Antibody Fv design against FKBP13

The target is the chloroplastic peptidyl-prolyl cis-trans isomerase FKBP13 of Arabidopsis thaliana.

Target sequence: ETTSCEFSVSPSGLAFCDKVVGYGPEAVKGQLIKAHYVGKLENGKVFDSSYNRGKPLTFRIGVGEVIKGWDQGILGSDGIPPMLTGGKRTLRIPPELAYGDRGAGCKGGSCLIPPASVLLFDIEYIGKA

Starting Fv, with heavy (HC) and light (LC) chains each numbered sequentially: VH: QVQLVQSGAEVKKPGASVKVSCKGSGYDFEPYFIHWVRQAPGQRLEWIGEILVLFGWAKYNQKFKGRVTLTVDISASTAYMELSSLRSEDTAVYYCARGFLLQSVSFRIWGQGTLVTVSS VL: DVVMTQSPLSLPVTPGEPASISCRSSQSYSEKQSDSYFNWYLQKPGQSPQLLIYGGSDRASGVPDRFSGSGSGTDFTLKISRVEAEDVGVYYCMQAGKYPSTFGQGTKVEIK

In silico complex, binder last:
Amino acid sequence: ETTSCEFSVSPSGLAFCDKVVGYGPEAVKGQLIKAHYVGKLENGKVFDSSYNRGKPLTFRIGVGEVIKGWDQGILGSDGIPPMLTGGKRTLRIPPELAYGDRGAGCKGGSCLIPPASVLLFDIEYIGKA
Amino acid sequence: QVQLVQSGAEVKKPGASVKVSCKGSGYDFEPYFIHWVRQAPGQRLEWIGEILVLFGWAKYNQKFKGRVTLTVDISASTAYMELSSLRSEDTAVYYCARGFLLQSVSFRIWGQGTLVTVSS
Amino acid sequence: DVVMTQSPLSLPVTPGEPASISCRSSQSYSEKQSDSYFNWYLQKPGQSPQLLIYGGSDRASGVPDRFSGSGSGTDFTLKISRVEAEDVGVYYCMQAGKYPSTFGQGTKVEIK
Repeated sequence: ETTSCEFSVSPSGLAFCDKVVGYGPEAVKGQLIKAHYVGKLENGKVFDSSYNRGKPLTFRIGVGEVIKGWDQGILGSDGIPPMLTGGKRTLRIPPELAYGDRGAGCKGGSCLIPPASVLLFDIEYIGKA
Repeated sequence: QVQLVQSGAEVKKPGASVKVSCKGSGYDFEPYFIHWVRQAPGQRLEWIGEILVLFGWAKYNQKFKGRVTLTVDISASTAYMELSSLRSEDTAVYYCARGFLLQSVSFRIWGQGTLVTVSS
Repeated sequence: DVVMTQSPLSLPVTPGEPASISCRSSQSYSEKQSDSYFNWYLQKPGQSPQLLIYGGSDRASGVPDRFSGSGSGTDFTLKISRVEAEDVGVYYCMQAGKYPSTFGQGTKVEIK
């Protein structure tokens, strides 16, 4: 089952769709934050999910601890407002803001994320850690 | 807060094996790559391999093919590098490093290094 | 393997002066993402390497803005606008666009 989302596309090619606009504080560069996510290929194949591990991911936003598409998509960038605490946003991330031509998780000619993949991430911004 | 802590220095004879541990803390261990990099005295850094912790999938520098094994113990939040058939030229400081979330191209967080000395 | 070539290999500097280090890769990558695989690291004496620049030009967390990276294709540059005493150490470029990831020879920056 695929959930459609009407994406707003920014100049970088990063696109977003807010399913829930949060009402708490916005993400601030350098802050340690918690977020849940589901990562999918464009065909809907899930390659990772924090929900499957039973806890949100804790990381520092805006400092390159995550792929560029996450930093820009959560913190905000040209054409993309910052996420607010409690928000749920789907990001459509072009490969140059994700894993590029190299891909990720490759074993024996197969990759979890193939080269040049456009990715979909469902992000739930939990808040400051 | 986020850190990688490696096991202590090792002295080995040629032909032996060494297993270096790298314990992660302050972050969710599973959705990251752990890279292993070494530096012989006075030499440049040399990438040994990487492991995607979540699935235990390892990729190795062909130079070390057959001699290096990377593993993880998720319940202990620990990655391991085992290097076998040691030679004197394997004397080096061995580092573990964590990449970014599911990203294998930049090494953001580094362990303190483990000196492995191979001498006859 | 992709060979990374740094210049200069030794760079004595006076505090307050600028410094510039170049790095050339033996192979280029896709035009759109050529800089996304290039990193700069600093290894201070007796310490582990630390990431300075990723993606060719993005500063890592905690890195002062006197450090800047630039370049594209096969040619990349790290600049320090005003060298401070704490900047001494060996600077390495690295590519991760093709396996295996490879480092340059290092540039030793020291106060003269």

All structures and binding effects here are predicted by computation, and none is measured.

Round 1. By the model's reckoning, the variant with HC p.Gln103Asn, LC p.Glu31Tyr and LC p.Tyr99Trp is a stronger binder than the starting design. In CDR-H3, Gln103 rests against target Ile67 and Tyr99, while the shorter Asn only grazes Tyr99. LC position 31 has no steady contact either way. In CDR-L3, Trp99 keeps the packing against target Arg102 but gives up the tyrosine's hydrogen bond. These contacts do not explain the gain, and no single replacement can be credited. All three carry forward into the template, the best design so far.

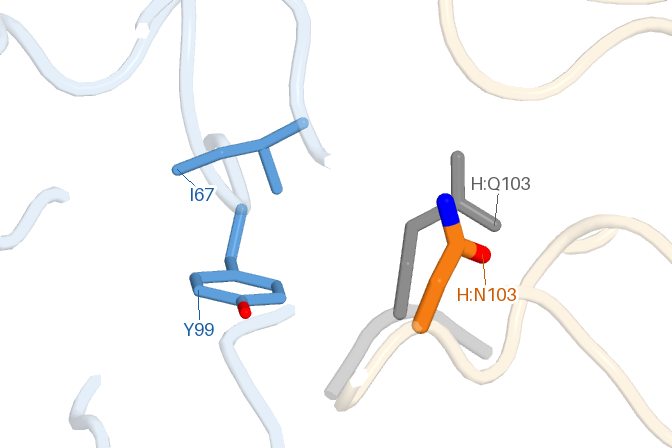
HC p.Gln103Asn beside target Ile67 and Tyr99, with the old side chain gray, the new one orange and target residues blue. These views use one predicted model apiece and draw its polar contacts as dashes; only those that persist from model to model count as bonds in the text.

Round 2. HC p.Asp28Glu, p.Pro31Ala and p.Phe100Leu against FKBP13: no appreciable predicted effect. In CDR-H1, Glu28 preserves the salt bridge to target Lys55, and Ala31 loses most of the proline's contact with target Arg53. In CDR-H3, Leu100 keeps target Glu65 but lets go of Gly64. New contacts elsewhere may offset the losses. The template stands.

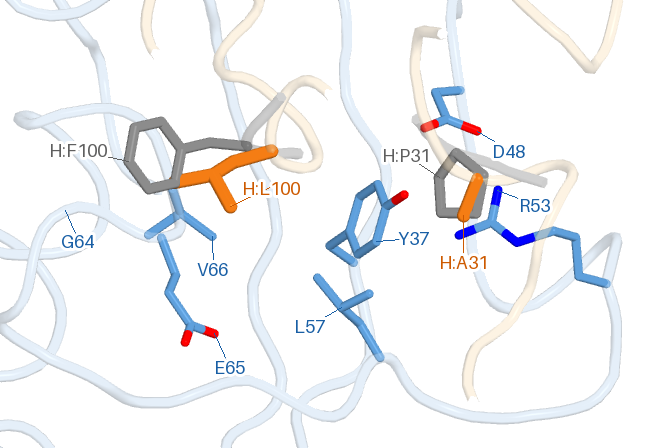
HC p.Phe100Leu and p.Pro31Ala with target residues including Arg53, Leu57, Gly64 and Glu65.

Round 3. With HC p.Leu101Arg, binding holds steady, per model. This CDR-H3 leucine lies against hydrophobic target Leu57, Val66 and Trp70. Arg instead hydrogen-bonds to target Tyr37 and pairs with Asp48, but approaches the like charge of Arg53. The polar gains plausibly cancel against that repulsion and the lost packing. Leu stays in the template.

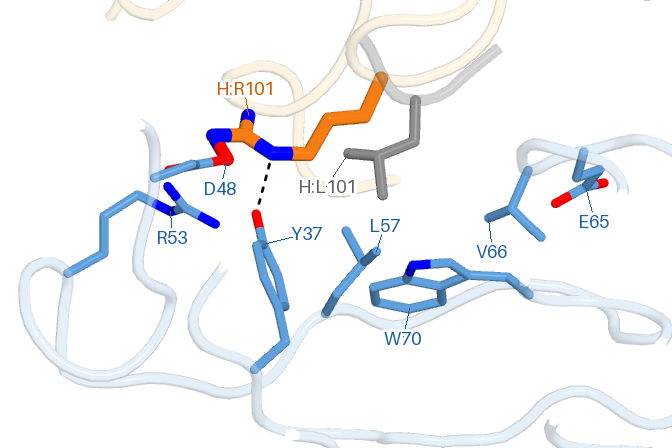
HC p.Leu101Arg among target Tyr37, Asp48, Arg53, Leu57, Val66 and Trp70.

Round 4. Combining HC p.Asp28Val, HC p.Phe100His and LC p.Gln33Arg produces predicted binding about equivalent to the template's. HC Val28 cannot keep the salt bridge to target Lys55, HC His100 contacts target Leu57 instead of Gly64 and Glu65, and LC Arg33 loses touch with target Gly100. HC residues 101 to 103 pick up packing, which may compensate. None of the replacements is kept.

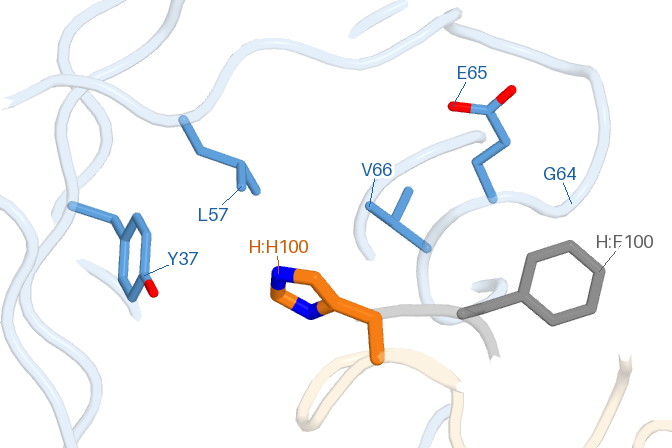
HC p.Phe100His with target Tyr37, Leu57, Gly64, Glu65 and Val66.

Round 5. The LC p.Ser36Thr variant's affinity is estimated to be close to that of the template. In CDR-L1, Ser36 only brushes target Glu96, and Thr brushes Lys68 as well. The added methyl group apparently has little to press against, and Ser remains.

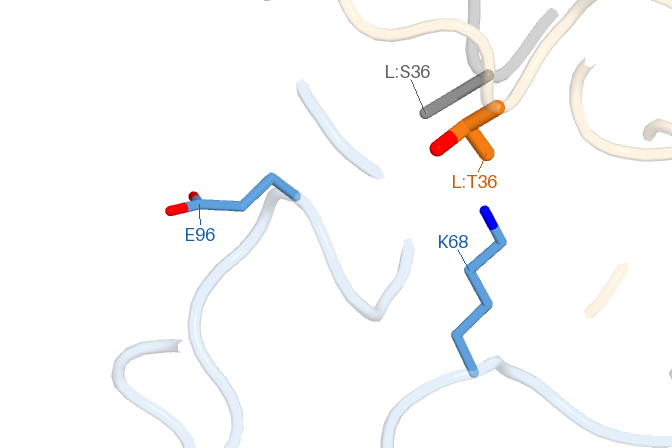
LC p.Ser36Thr near target Lys68 and Glu96.

Round 6. By the model's reckoning, the LC p.Ser101Gln variant is about as good a binder as the template. Both side chains at this CDR-L3 position merely skim target Arg102, so the longer amide finds no real partner. The template is unchanged.

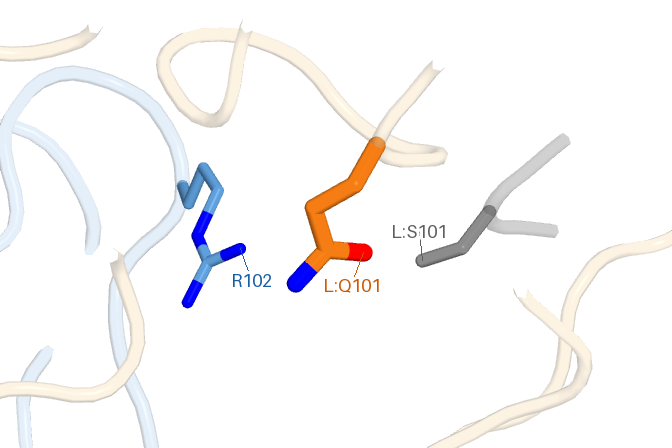
LC p.Ser101Gln near target Arg102.

Round 7. LC p.Gln33Glu against FKBP13: essentially no computed effect. The CDR-L1 glutamine lies against target Gly100, whereas Glu makes only glancing contact with target Ser12, Lys68, Gln72 and Leu97. The new charge forms no salt bridge, and Gln is retained.

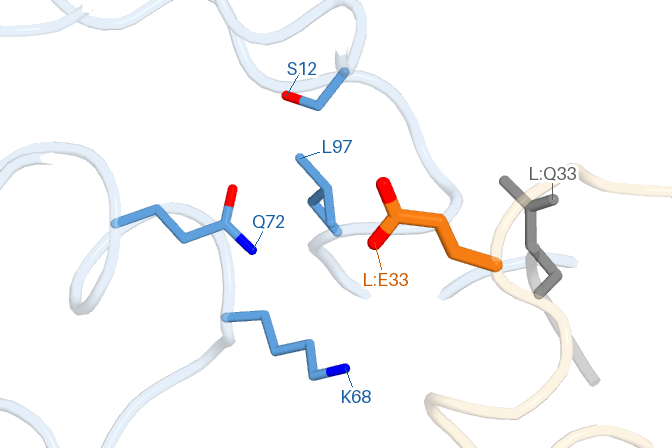
LC p.Gln33Glu with target Ser12, Lys68, Gln72 and Leu97, the old binder superposed on the new pose.

Round 8. With HC p.Leu54Tyr, HC p.Ser104Pro and LC p.Asp35Leu, binding rises sharply, per model. In CDR-H2, Leu54 hardly reaches target Asp48 and Arg53, while Tyr settles against Arg53. In CDR-H3, Ser104 skims target Arg102 and Gly103, while Pro packs against target Tyr99. LC position 35 has no lasting contact before or after. An aromatic ring suits arginine's flat guanidinium group, and proline may stiffen the loop, but the contributions cannot be separated here. All three enter the template.

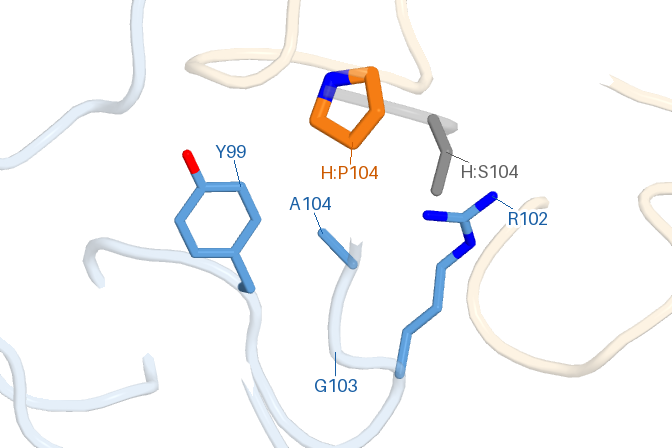
HC p.Ser104Pro with target Tyr99, Arg102, Gly103 and Ala104.

Round 9. HC p.Phe100His alone produces looser predicted binding than the template. Phe spans target Leu57, Glu65 and Val66, but His keeps only Leu57, and HC Tyr54 loses its packing with target Arg53. The smaller, more polar ring probably covers this patch less well. Its neutral showing in round 4 comes with other replacements and an earlier template, in which Phe makes different contacts. Phe stays.

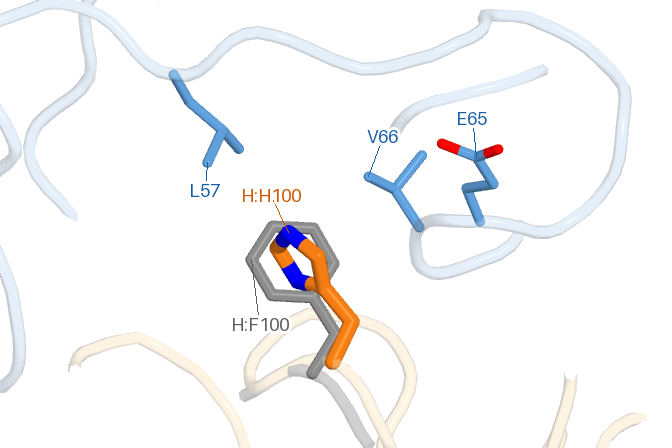
HC p.Phe100His beside target Leu57, Glu65 and Val66.

Round 10. The HC p.Phe100Trp variant's affinity is estimated to be lower than that of the template. Trp contacts the same target residues as Phe, so its own contacts do not explain the drop. Elsewhere, HC Asp28 switches its salt bridge from target Lys55 to Arg53, and HC Pro31 leaves target Leu57, suggesting that the bulkier ring disturbs CDR-H1. The template keeps Phe.

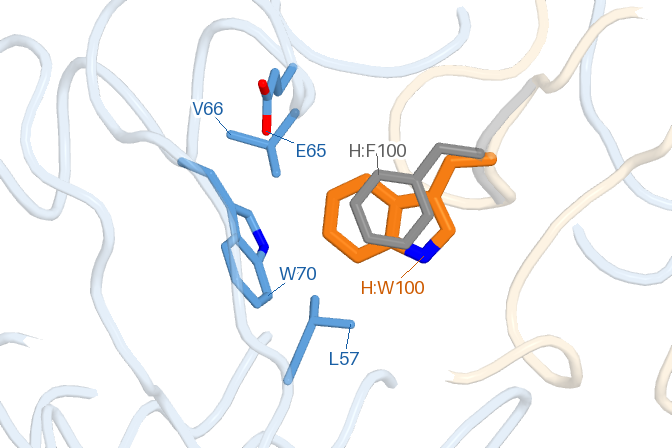
HC p.Phe100Trp with target Leu57, Glu65, Val66 and Trp70.

Round 11. By the model's reckoning, the HC p.Trp57Ile variant is a slightly stronger binder than the template. In CDR-H2, Trp lies against target Lys107 and Leu112, while Ile meets Gly105 and Cys106. The compact, branched side chain may fit this target loop more closely. Ile57 joins the template.

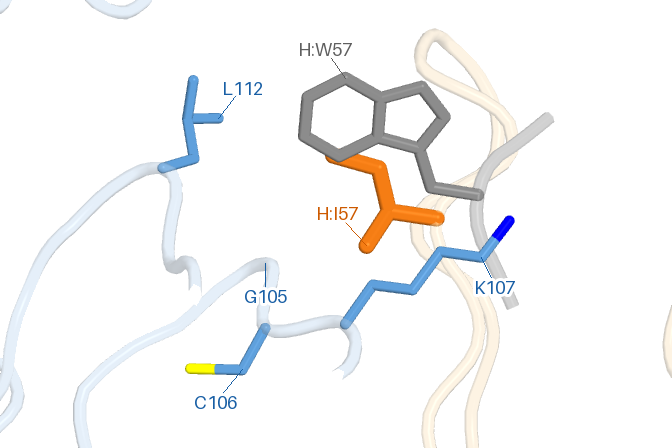
HC p.Trp57Ile with target Gly105, Cys106, Lys107 and Leu112.

Round 12. HC p.Arg108His against FKBP13: no clear predicted effect. The CDR-H3 arginine hydrogen-bonds to the backbone of target Val63 and Gly64 and packs against Gly64 and Glu65. His keeps all of this except the Val63 bond, which may be why it is tolerated. Arg remains in the template.

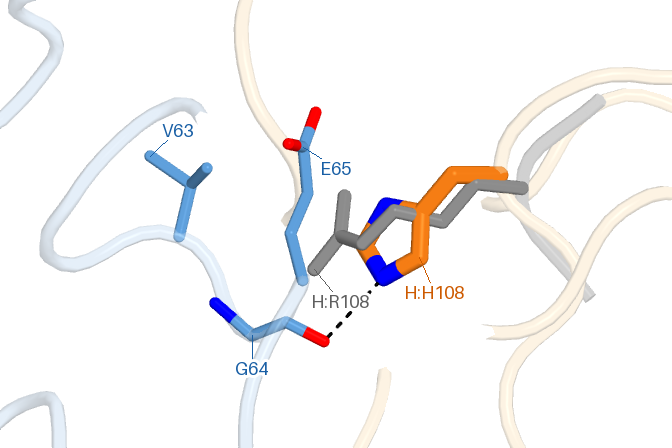
HC p.Arg108His beside target Val63, Gly64 and Glu65.

Round 13. With LC p.Ala96Asp, binding drops, per model. In CDR-L3, Ala96 hydrogen-bonds through its backbone to target Arg102, and Asp exchanges that bond for packing and a salt bridge. Arg102 pairs with HC Glu50 from the outset, so another carboxylate may not repay the cost of shedding water and losing the backbone bond. Ala is retained.

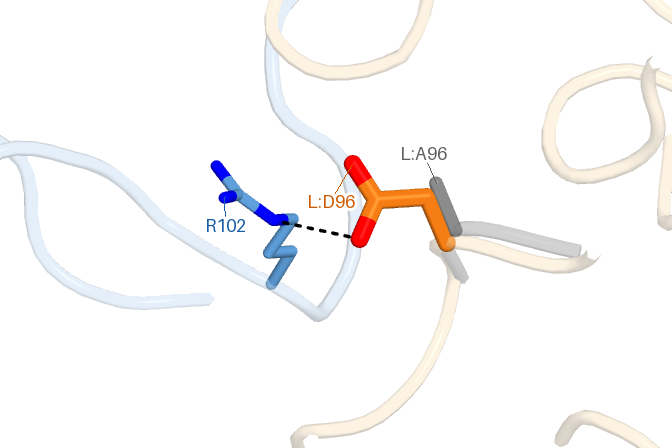
LC p.Ala96Asp beside target Arg102.

Round 14. HC p.Tyr54Asp, compared with the template, probably produces looser binding in the model. Ring packing against target Arg53 gives way to a salt bridge, but the new carboxylate also sits near target Asp48. Repulsion and lost packing could outweigh the ion pair. Tyr stays.

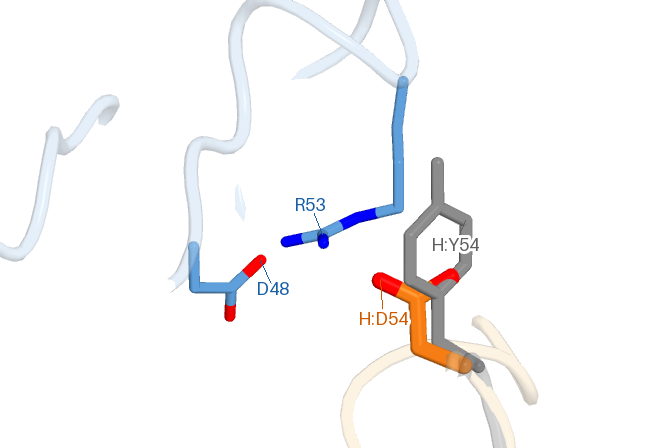
HC p.Tyr54Asp with target Asp48 and Arg53.

Round 15. The HC p.Phe55Tyr variant's affinity is estimated to be higher than that of the template. The CDR-H2 ring keeps its contact with target Leu112, and now also packs against Asp48 and hydrogen-bonds to both Asp48 and the Phe47 backbone. The hydroxyl likely helps by finding polar partners without sacrificing hydrophobic contact. Tyr55 is carried forward.

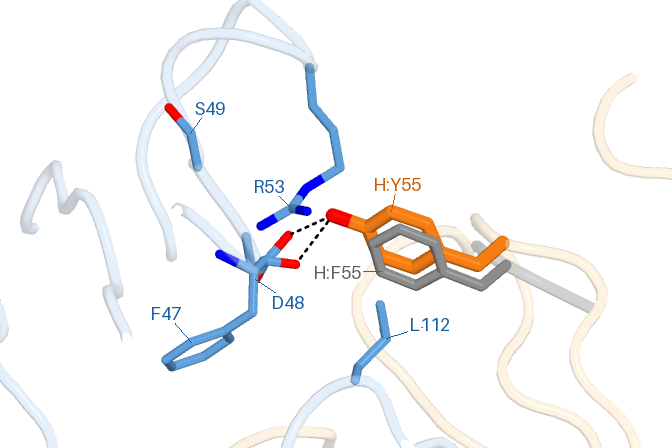
HC p.Phe55Tyr with target Phe47, Asp48, Ser49, Arg53 and Leu112.

Round 16. By the model's reckoning, the HC p.Leu101Ile variant is a slightly stronger binder than the template. Ile keeps the hydrogen bond from its backbone to target Tyr99 but drops the contact that Leu makes with target Asp48 in this template. Neighboring HC Leu102 gains packing against target Leu57, so the benefit may be indirect, with beta branching adjusting the loop. Ile101 is kept.

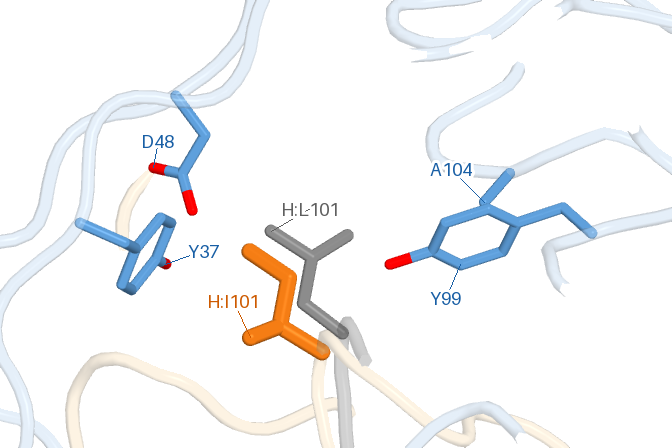
HC p.Leu101Ile with target Tyr37, Asp48, Tyr99 and Ala104.

The round 16 design is the best overall and is predicted to bind far better than the start, with a confidently modelled interface. Its HC carries p.Leu54Tyr, p.Phe55Tyr, p.Trp57Ile, p.Leu101Ile, p.Gln103Asn and p.Ser104Pro, and its LC carries p.Glu31Tyr, p.Asp35Leu and p.Tyr99Trp.

Final Fv: VH: QVQLVQSGAEVKKPGASVKVSCKGSGYDFEPYFIHWVRQAPGQRLEWIGEILVYYGIAKYNQKFKGRVTLTVDISASTAYMELSSLRSEDTAVYYCARGFILNPVSFRIWGQGTLVTVSS VL: DVVMTQSPLSLPVTPGEPASISCRSSQSYSYKQSLSYFNWYLQKPGQSPQLLIYGGSDRASGVPDRFSGSGSGTDFTLKISRVEAEDVGVYYCMQAGKWPSTFGQGTKVEIK

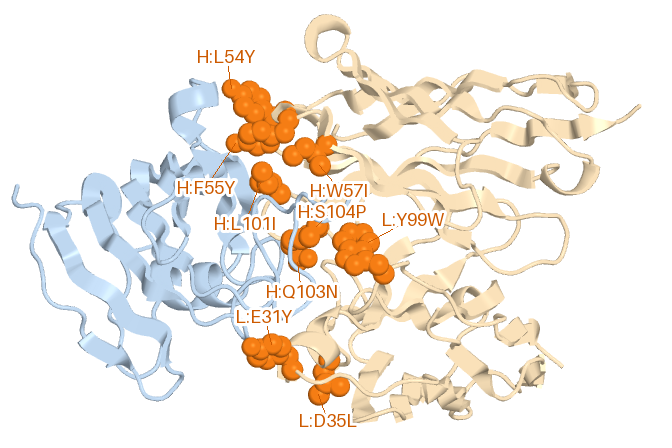
The final complex, with the target pale blue, the binder pale orange and side chains that differ from the start as orange spheres.

The predictions favor a largely hydrophobic CDR-H3 at the center of the interface. HC Leu102 sits among target Leu57, Val66, Ile67, Trp70 and Phe121. HC Phe100 covers target Leu57, Phe59 and Val66 and is preferred to His or Trp. HC Ile101, slightly favored over Leu, and HC Pro104 engage target Tyr99, though the proline is tested only in combination. In CDR-H2, the predictions favor Tyr55 for its hydrogen bonds, a compact hydrophobic residue at 57 by a small margin, and probably an aromatic ring at 54 against target Arg53.

Around this core, the favored design retains polar anchors: HC Asp28 with target Lys55, HC Arg108 and LC Tyr54 with the target backbone at Val63 and Gly64, and HC Glu50 and the LC Ala96 backbone with target Arg102. The predictions argue against trading packing or a backbone hydrogen bond for a new salt bridge, especially beside a like charge, and show little return from polar swaps at the peripheral LC positions 33, 36 and 101.